The starting design is a 71-residue minibinder directed at a DUF6950 domain-containing protein from Alphaproteobacteria.

Target sequence: MAGLLIEPIPVERTLSATLQRWAGEPFRLRHANCAFSVLDYVEAVGGCRAEPDPRAQFNPAAVVRAKGTLEAACRDVMRGLAWSIVDDEARGDVGLVELPDGLTACICVASQVGDSLPTWVARAPRGFVQHPAKAALAWRSPCRRH

Starting binder sequence: MNAFLFLFFLISRLIKNIDGLDSDSDSEFIVPDKENADDMLEMIEDVAPEMSPEELEKAIEFYEKYLELLQ

Here is the predicted structure of the unmutated complex.
Amino acid sequence: MAGLLIEPIPVERTLSATLQRWAGEPFRLRHANCAFSVLDYVEAVGGCRAEPDPRAQFNPAAVVRAKGTLEAACRDVMRGLAWSIVDDEARGDVGLVELPDGLTACICVASQVGDSLPTWVARAPRGFVQHPAKAALAWRSPCRRH
Amino acid sequence: MNAFLFLFFLISRLIKNIDGLDSDSDSEFIVPDKENADDMLEMIEDVAPEMSPEELEKAIEFYEKYLELLQ
Repeated sequence: MAGLLIEPIPVERTLSATLQRWAGEPFRLRHANCAFSVLDYVEAVGGCRAEPDPRAQFNPAAVVRAKGTLEAACRDVMRGLAWSIVDDEARGDVGLVELPDGLTACICVASQVGDSLPTWVARAPRGFVQHPAKAALAWRSPCRRH
Repeated sequence: MNAFLFLFFLISRLIKNIDGLDSDSDSEFIVPDKENADDMLEMIEDVAPEMSPEELEKAIEFYEKYLELLQ
């Protein structure tokens, strides 16, 4: 009776590994872009694969086209993975955040403290960029540990 | 964000740091490669029927700029 129980990877270990990967691996429009890189993190935290896999599309924009908007596509994927919508963003949460160039998928690295906004990271061609913001929409893993 | 705007977001991320983010580091520039360039063109062609002439012109300008970085 081997290997039937798979524990989710803790948020902190997964977040650390994700940021190291973004720093060391090339940005790829098809497979390792801003949105799919966050989905990789989501799947690692939960220990579950998205079904259907949006990365099977050659053009990531085709996933958005099928659902109408990036927000709708993300809601569909995150619902399928049982992530809960939250409004008290905390480290390890995932969000859609309005960056200067548009709405994008991000990971929260620091909760709001006092009047400070939460801090988000988004994958960039070399590593990531940080942006303080209140997310338009945020999700929390069902597997979160304290 | 519709599919066209999402495509623009993706390809713009390959060329330059986003205005209003911490973009004063040379480490934010990517190393261009042919695979991303080929994929960019194919993605633009896929979405082109949904673009206005102005939008298509802008998308082609991003592609041409990326090709210049490959030189």

Two binder helices form most of the interface. On the first, Phe6 sits in a nonpolar patch formed by target Ala35, Pro60, Ala61, Val64 and Leu70, while Arg13 makes a salt bridge with target Asp101. On the second, Met43 lies against target Leu29, Arg30, Asn59 and Pro60, and Asp46 and Glu50 pair with target Arg65. The loop between the helices reaches target Arg28 and Arg126.

All structures here are computed, so every effect on binding is a prediction rather than a measurement. Residues belong to the binder unless identified as the target's.

## Step 1: Ala3Asp + Asp46Trp

Ala3Asp + Asp46Trp is predicted to make binding weaker. Asp3, on the first helix, gains a salt bridge with target Arg65. On the second, Trp46 trades a salt bridge to that arginine and a hydrogen bond to target Asn59 for packing. The lost polar bonds may outweigh the gains, although neither mutation is tested alone.

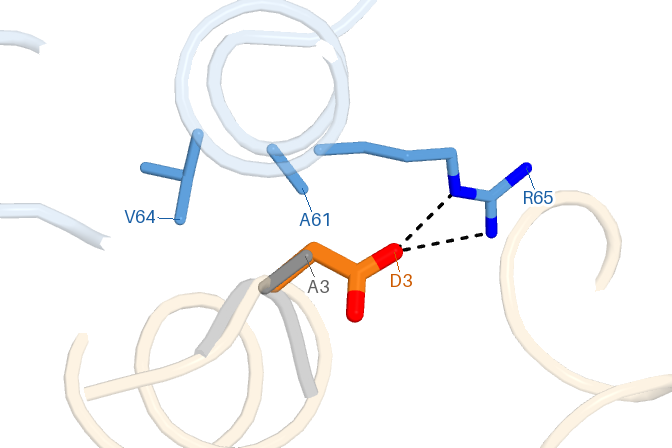
Ala3Asp, with the old side chain in gray, the new one in orange and target Ala61, Val64 and Arg65 in blue. Dashes in these pictures mark polar contacts in a single prediction; some don't hold up in repeat predictions, and the text doesn't count them.

## Step 2: Leu5Glu

For the Leu5Glu variant, predicted binding strength stays about the same. Neither side chain at this first-helix position keeps a contact with the target, which probably explains the tolerance for a new charge. The starting design is retained.

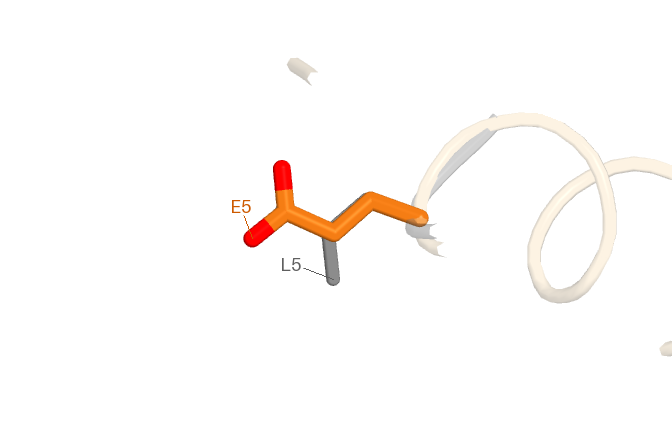
Leu5Glu, with no target residue near enough to show.

## Step 3: Phe6Leu + Glu50Ser

Adding Phe6Leu + Glu50Ser to the binder should make binding weaker. Leu6 reaches only Pro60 and Val64 of the target's nonpolar patch, and nearby Leu10 loses its packing. Ser50 still touches target Arg65 but cannot form a salt bridge. Poorer filling and the lost charge pair may both contribute.

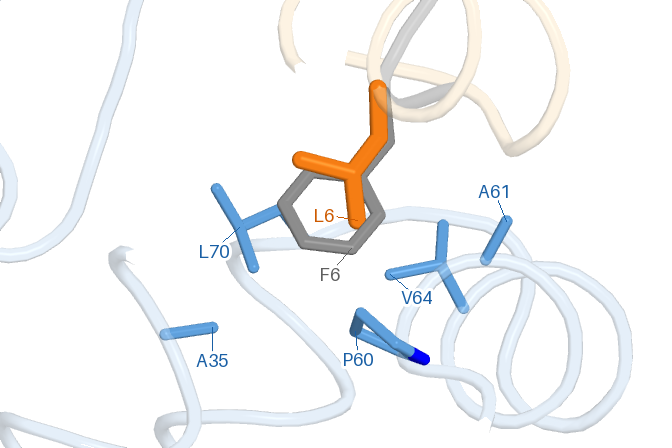
Phe6Leu with target Ala35, Pro60, Ala61, Val64 and Leu70.

## Step 4: Phe9Met + Val47Leu

Phe9Met + Val47Leu strengthens the modeled interaction with the target, and both mutations are carried forward. On the second helix, Val47 only grazes the target, whereas the longer leucine rests against target Ala61 and Arg65. On the first, Met9 keeps target Cys34 but releases target Asp101 and Thr104, and Arg13 gains a hydrogen bond to that threonine. Either the added reach or this rearrangement could be responsible.

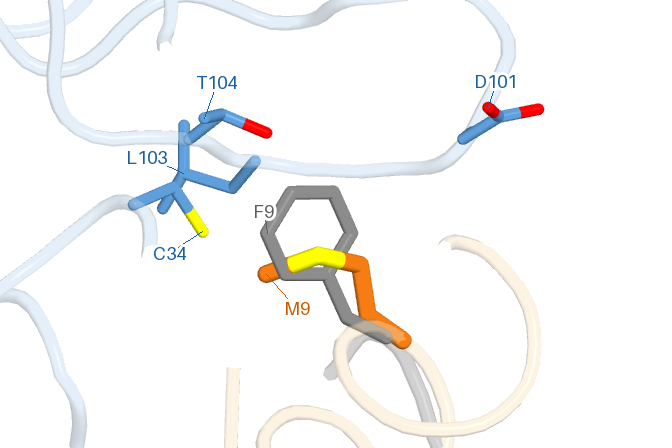
Phe9Met with target Cys34, Asp101, Leu103 and Thr104.

## Step 5: Phe6Tyr + Leu10Pro + Asn36Leu

Phe6Tyr + Leu10Pro + Asn36Leu is expected to make binding much weaker than in the best design so far. The variant cannot be placed reliably, so its contacts are unknown. In principle, tyrosine brings a hydroxyl to a nonpolar patch, proline disrupts the first helix, and leucine cannot reproduce the side-chain hydrogen bonds from Asn36 to the backbone of target Phe27 and Leu29.

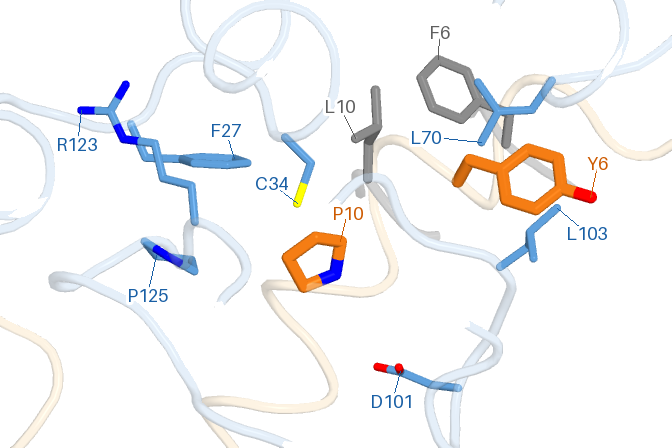
Phe6Tyr + Leu10Pro with target residues including Phe27, Cys34, Leu70 and Asp101.

## Step 6: Phe6Leu + Asn36Tyr + Asp39Thr

For the Phe6Leu + Asn36Tyr + Asp39Thr variant, predicted binding strength shrinks sharply, and no dependable arrangement emerges. Position 6 becomes smaller, while the second helix loses both the amide that bonds to the target backbone and the aspartate that touches target Phe58. Their shares in the loss cannot be separated.

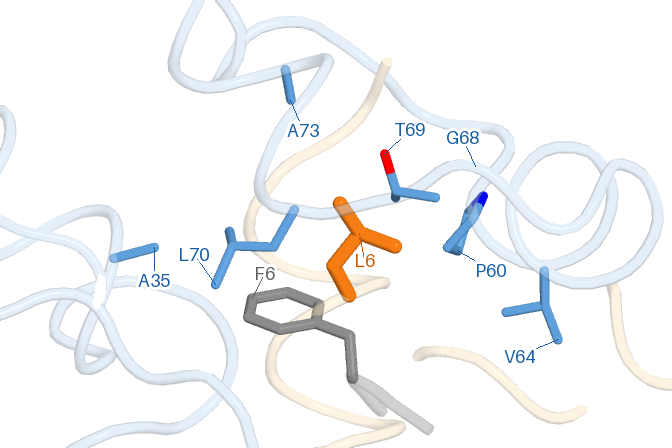
Phe6Leu with target residues including Ala35, Pro60, Val64 and Leu70.

## Step 7: Phe6Glu + Ser23Leu

Adding Phe6Glu + Ser23Leu should make binding far weaker, and the binder's placement becomes uncertain. Ser23 is a loop residue with no lasting target contact to lose. The likelier cause is Glu6, since burying a carboxylate in the nonpolar site of the phenyl ring would be costly.

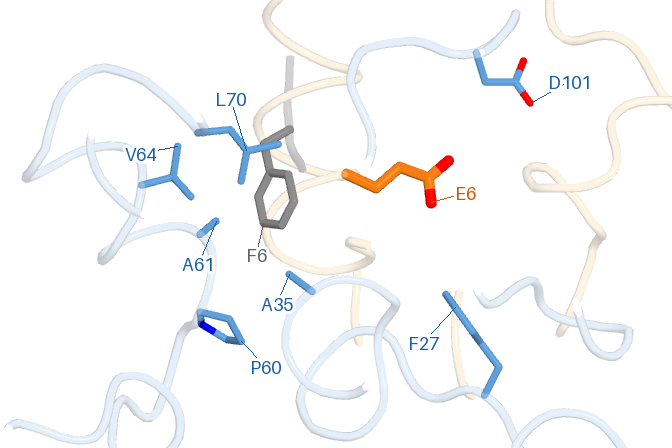
Phe6Glu with target residues including Ala35, Pro60, Val64 and Leu70.

## Step 8: Leu10Met

Leu10Met strengthens the predicted interaction and joins the best design so far. Leucine at this first-helix position touches only target Asn33, whereas methionine also reaches target Cys34. Its flexible, unbranched chain plausibly fits this surface better. Along the same helix, Met9 gains contact with target Asp101, and Ile18 with target Pro100 and Asp101.

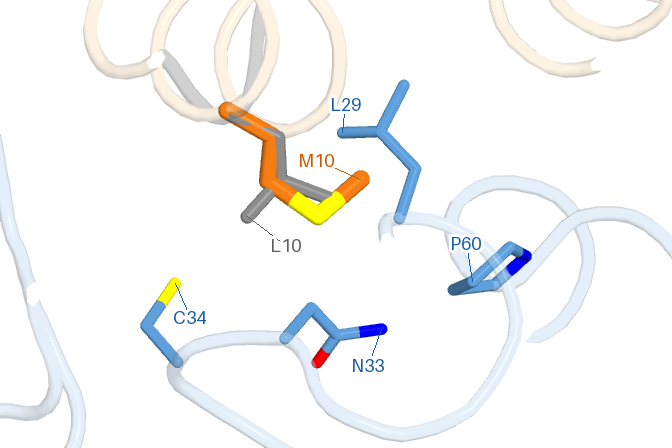
Leu10Met with target Leu29, Asn33, Cys34 and Pro60.

## Step 9: Phe6Met + Arg13Val + Glu35Asp

Phe6Met + Arg13Val + Glu35Asp makes computed binding much weaker, and the binder shifts on the target. Neither Met6 nor Val13 holds a contact, so the nonpolar patch is vacated and the bonds to target Asp101 and Thr104 disappear. On the second helix, Asp35 touches target Arg28 without the former salt bridge. Asp39 takes over that pairing, apparently too little to compensate.

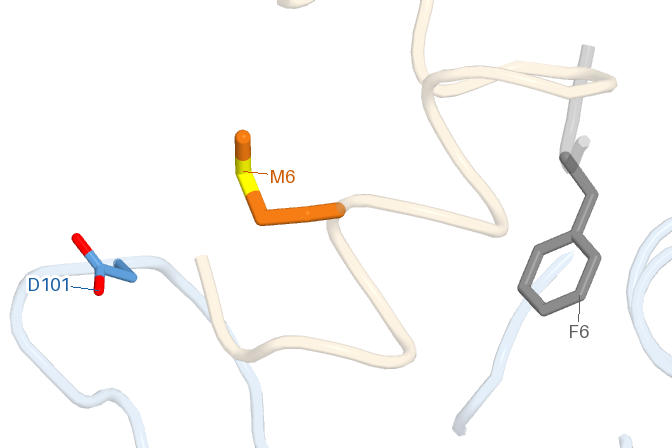
Phe6Met with target Asp101, the old binder overlaid on the new pose.

## Step 10: Asp46Asn

For the Asp46Asn variant, predicted binding strength persists, and the mutation is not kept. The neutral amide preserves the hydrogen bond to target Asn59 but loses the contacts with target Phe58 and Arg65. The salt bridge therefore seems dispensable here, and the loss in step 1 may owe more to the missing hydrogen bond, the tryptophan's bulk or Asp3.

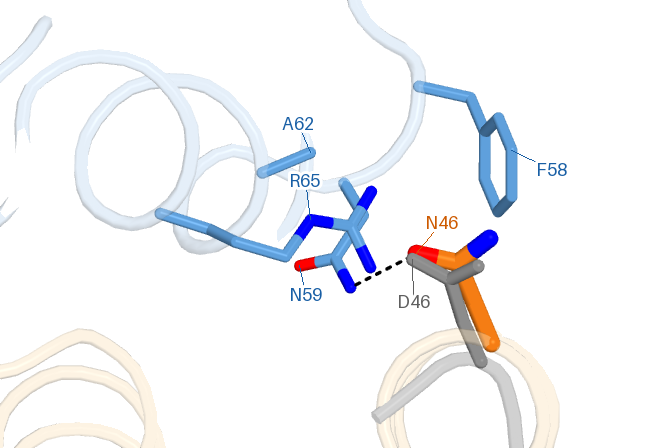
Asp46Asn with target Phe58, Asn59, Ala62 and Arg65.

## Step 11: Asp19Gln + Asp26Glu + Asn36His

Adding Asp19Gln + Asp26Glu + Asn36His should make binding tighter, and all three are carried forward. His36 keeps the hydrogen bond to the backbone of target Leu29, loses that to target Phe27, and lies against target Arg28 and Leu29. Positions 19 (first helix) and 26 (loop) have no stable target contact before or after. The histidine ring is thus a plausible, though unisolated, source of the gain.

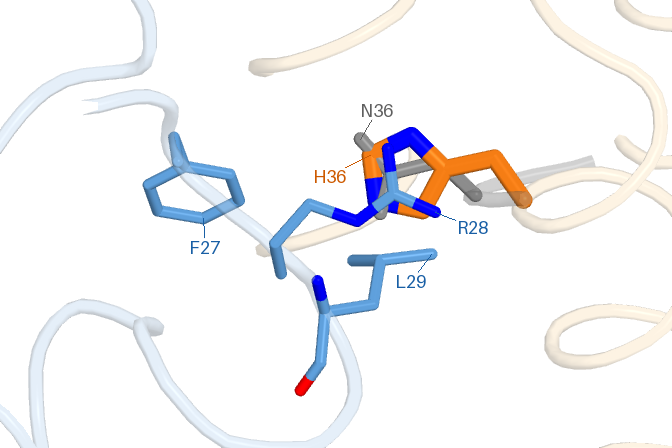
Asn36His with target Phe27, Arg28 and Leu29.

## Step 12: Arg13Glu + Glu28Arg

Arg13Glu + Glu28Arg weakens the modeled interaction. Glu13 puts a negative charge beside target Asp101, replacing a salt bridge with likely repulsion, and the hydrogen bond to target Thr104 is lost. Binder loop position 28 also loses its backbone hydrogen bond to target Arg126. Lys16 now pairs with target Asp101 but does not appear to cover these losses.

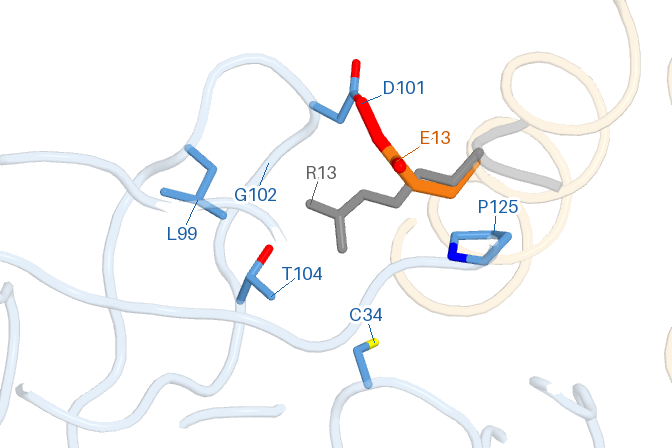
Arg13Glu with target residues including Asp101, Thr104 and Pro125.

## Step 13: Leu5Glu + Asn17Ala

Leu5Glu + Asn17Ala is predicted to make binding stronger, and both are kept. Ala17 stays against target Pro125 and gains a backbone hydrogen bond to target Arg126, while Glu5 remains off the interface. Because Leu5Glu alone is neutral in the starting design, Asn17Ala is the likelier contributor. A small, helix-favoring residue may let this end of the first helix settle closer.

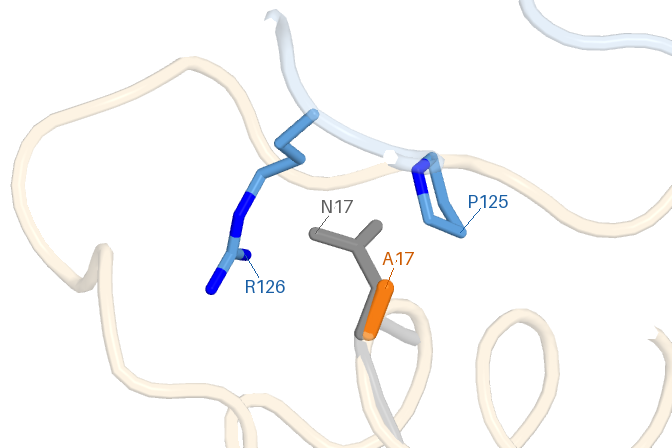
Asn17Ala with target Pro125 and Arg126.

## Step 14: Asp22Glu + Leu47Asn

For the Asp22Glu + Leu47Asn variant, expected binding strength shrinks. Despite keeping its charge, loop residue 22 loses its salt bridge with target Arg126, suggesting that length matters. Asn47 exchanges packing against target Arg65 for a hydrogen bond, and nearby Met43 and Asp46 lose backbone hydrogen bonds to the target. Either site could account for the decline.

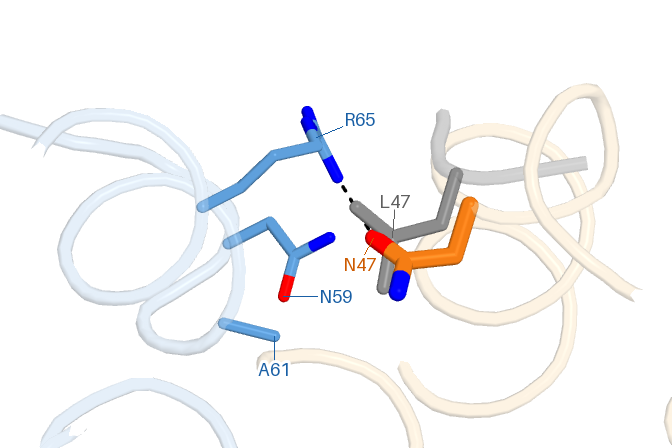
Leu47Asn with target Asn59, Ala61 and Arg65.

## Step 15: Glu50Asp + Phe62Leu

Adding Glu50Asp + Phe62Leu should make little difference to binding, and the pair is not retained. The shorter Asp50 gives up packing against target Arg65 but keeps the salt bridge, which may be sufficient. Position 62, on the third helix, has no regular target contact in either form.

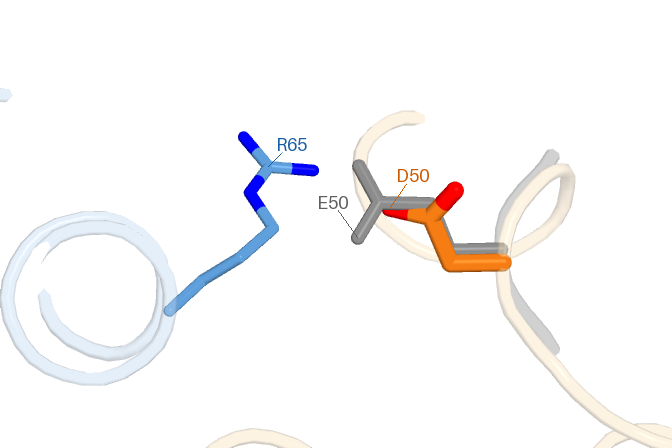
Glu50Asp with target Arg65.

## Step 16: Ala3Met + Asp39Lys

Ala3Met + Asp39Lys greatly weakens the predicted interaction, leaving no trustworthy placement. In the best design so far, Ala3 fits against target Ala61, Val64 and Arg65, and Asp39 forms a salt bridge with target Arg30. Methionine may crowd the first site, and lysine may be repelled at the second.

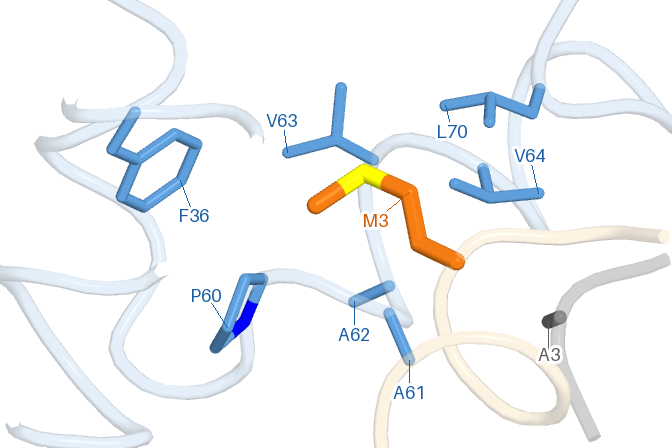
Ala3Met overlaid on the earlier design's pose, with target residues including Pro60, Ala61 and Val64.

## Step 17: Arg13Leu + Glu35Tyr

Arg13Leu + Glu35Tyr makes modeled binding weaker. Leu13 still touches target Asp101 and Pro125 but offers neither the salt bridge nor the hydrogen bond to target Thr104. Tyr35 loses the pairing with target Arg28. Lys16 again turns to target Asp101, yet the lost polar bonds seem to dominate.

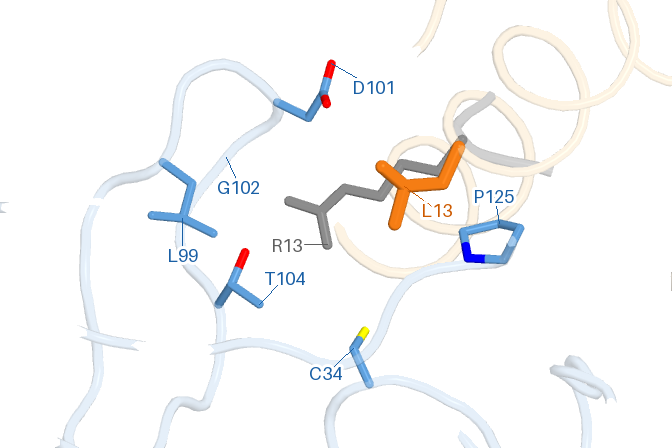
Arg13Leu with target residues including Asp101, Thr104 and Pro125.

## Step 18: Asp24Asn + Glu50Asp + Glu57Gln

For the Asp24Asn + Glu50Asp + Glu57Gln variant, predicted binding strength holds roughly level, and none of the mutations is kept. Asp50 again preserves the salt bridge with target Arg65, and position 57, on the third helix, stays off the interface. Loop residue Asn24 gains hydrogen bonds with target Arg126; the contacts do not explain why no benefit follows.

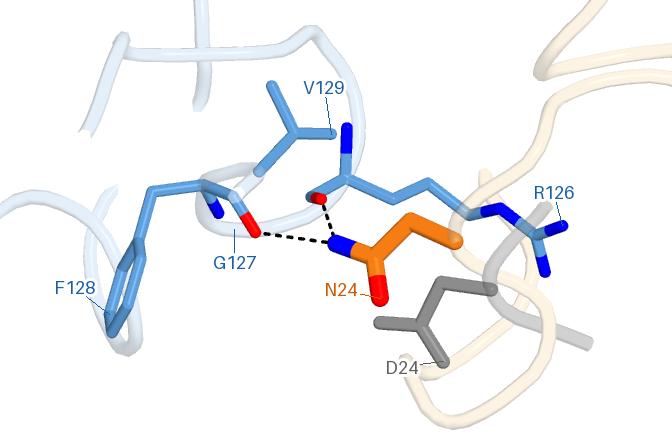
Asp24Asn with target Arg126, Gly127, Phe128 and Val129.

## Step 19: Met9Arg + Asp39Arg

Adding Met9Arg + Asp39Arg should make binding far weaker, and the complex cannot be modeled with confidence. Arg39 would face target Arg30 with a like charge, as lysine would in step 16. Arg9 replaces a methionine lying against target Asp101 and Gly102, and might crowd or repel the binder's own Arg13.

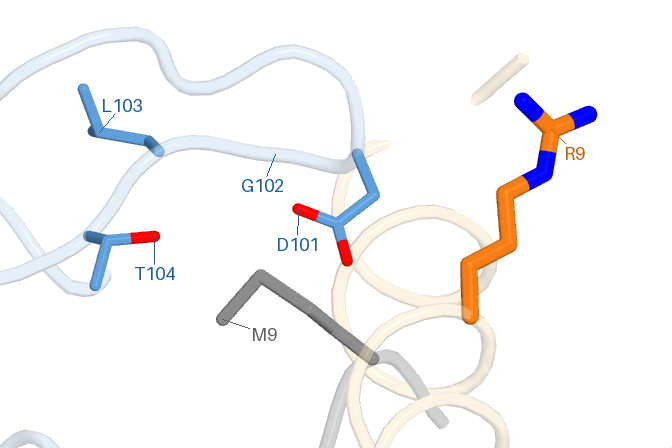
Met9Arg overlaid on the earlier design's pose, with target Asp101, Gly102, Leu103 and Thr104.

## The resulting design

The best design overall comes from step 13 and carries Leu5Glu + Phe9Met + Leu10Met + Asn17Ala + Asp19Gln + Asp26Glu + Asn36His + Val47Leu. It is predicted to bind far more strongly than the starting design, and its interface is modeled with confidence.

Final binder sequence: MNAFEFLFMMISRLIKAIQGLDSDSESEFIVPDKEHADDMLEMIEDLAPEMSPEELEKAIEFYEKYLELLQ

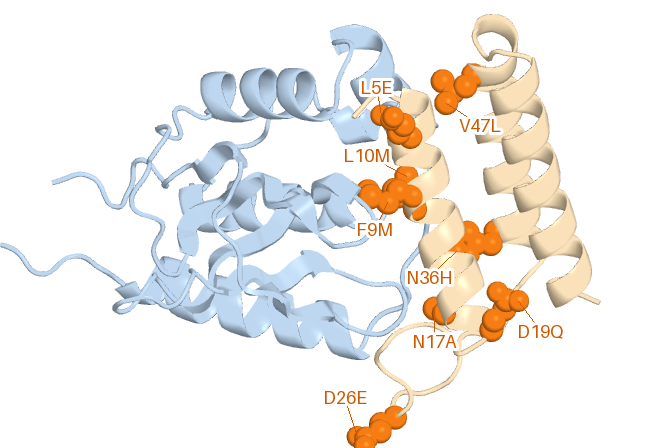
The final complex, with the target in pale blue, the binder in pale orange and side chains that differ from the start as orange spheres.

On the binder's first helix, the predictions favor phenylalanine at position 6 for the target's nonpolar patch, methionine at 10 against target Asn33 and Cys34, and arginine at 13 for target Asp101 and Thr104. Small residues at 3 and 17 and methionine at 9 accompany them. On the second helix, they favor histidine at 36 beside target Leu29, leucine at 47 against target Arg65, and a hydrogen-bonding side chain at 46 for target Asn59. Acidic residues at 22, 35, 39 and 50 complement target Arg126, Arg28, Arg30 and Arg65, respectively. Met1 and Met43 also pack broadly but are never varied.

Most of these preferences are inferred from combined mutations, and only Leu10Met shows a predicted gain by itself. With that caution, the predictions argue against replacing Phe6 or Arg13, putting proline in the first helix, enlarging Ala3, making position 47 polar, or placing a positive charge at position 39 opposite target Arg30.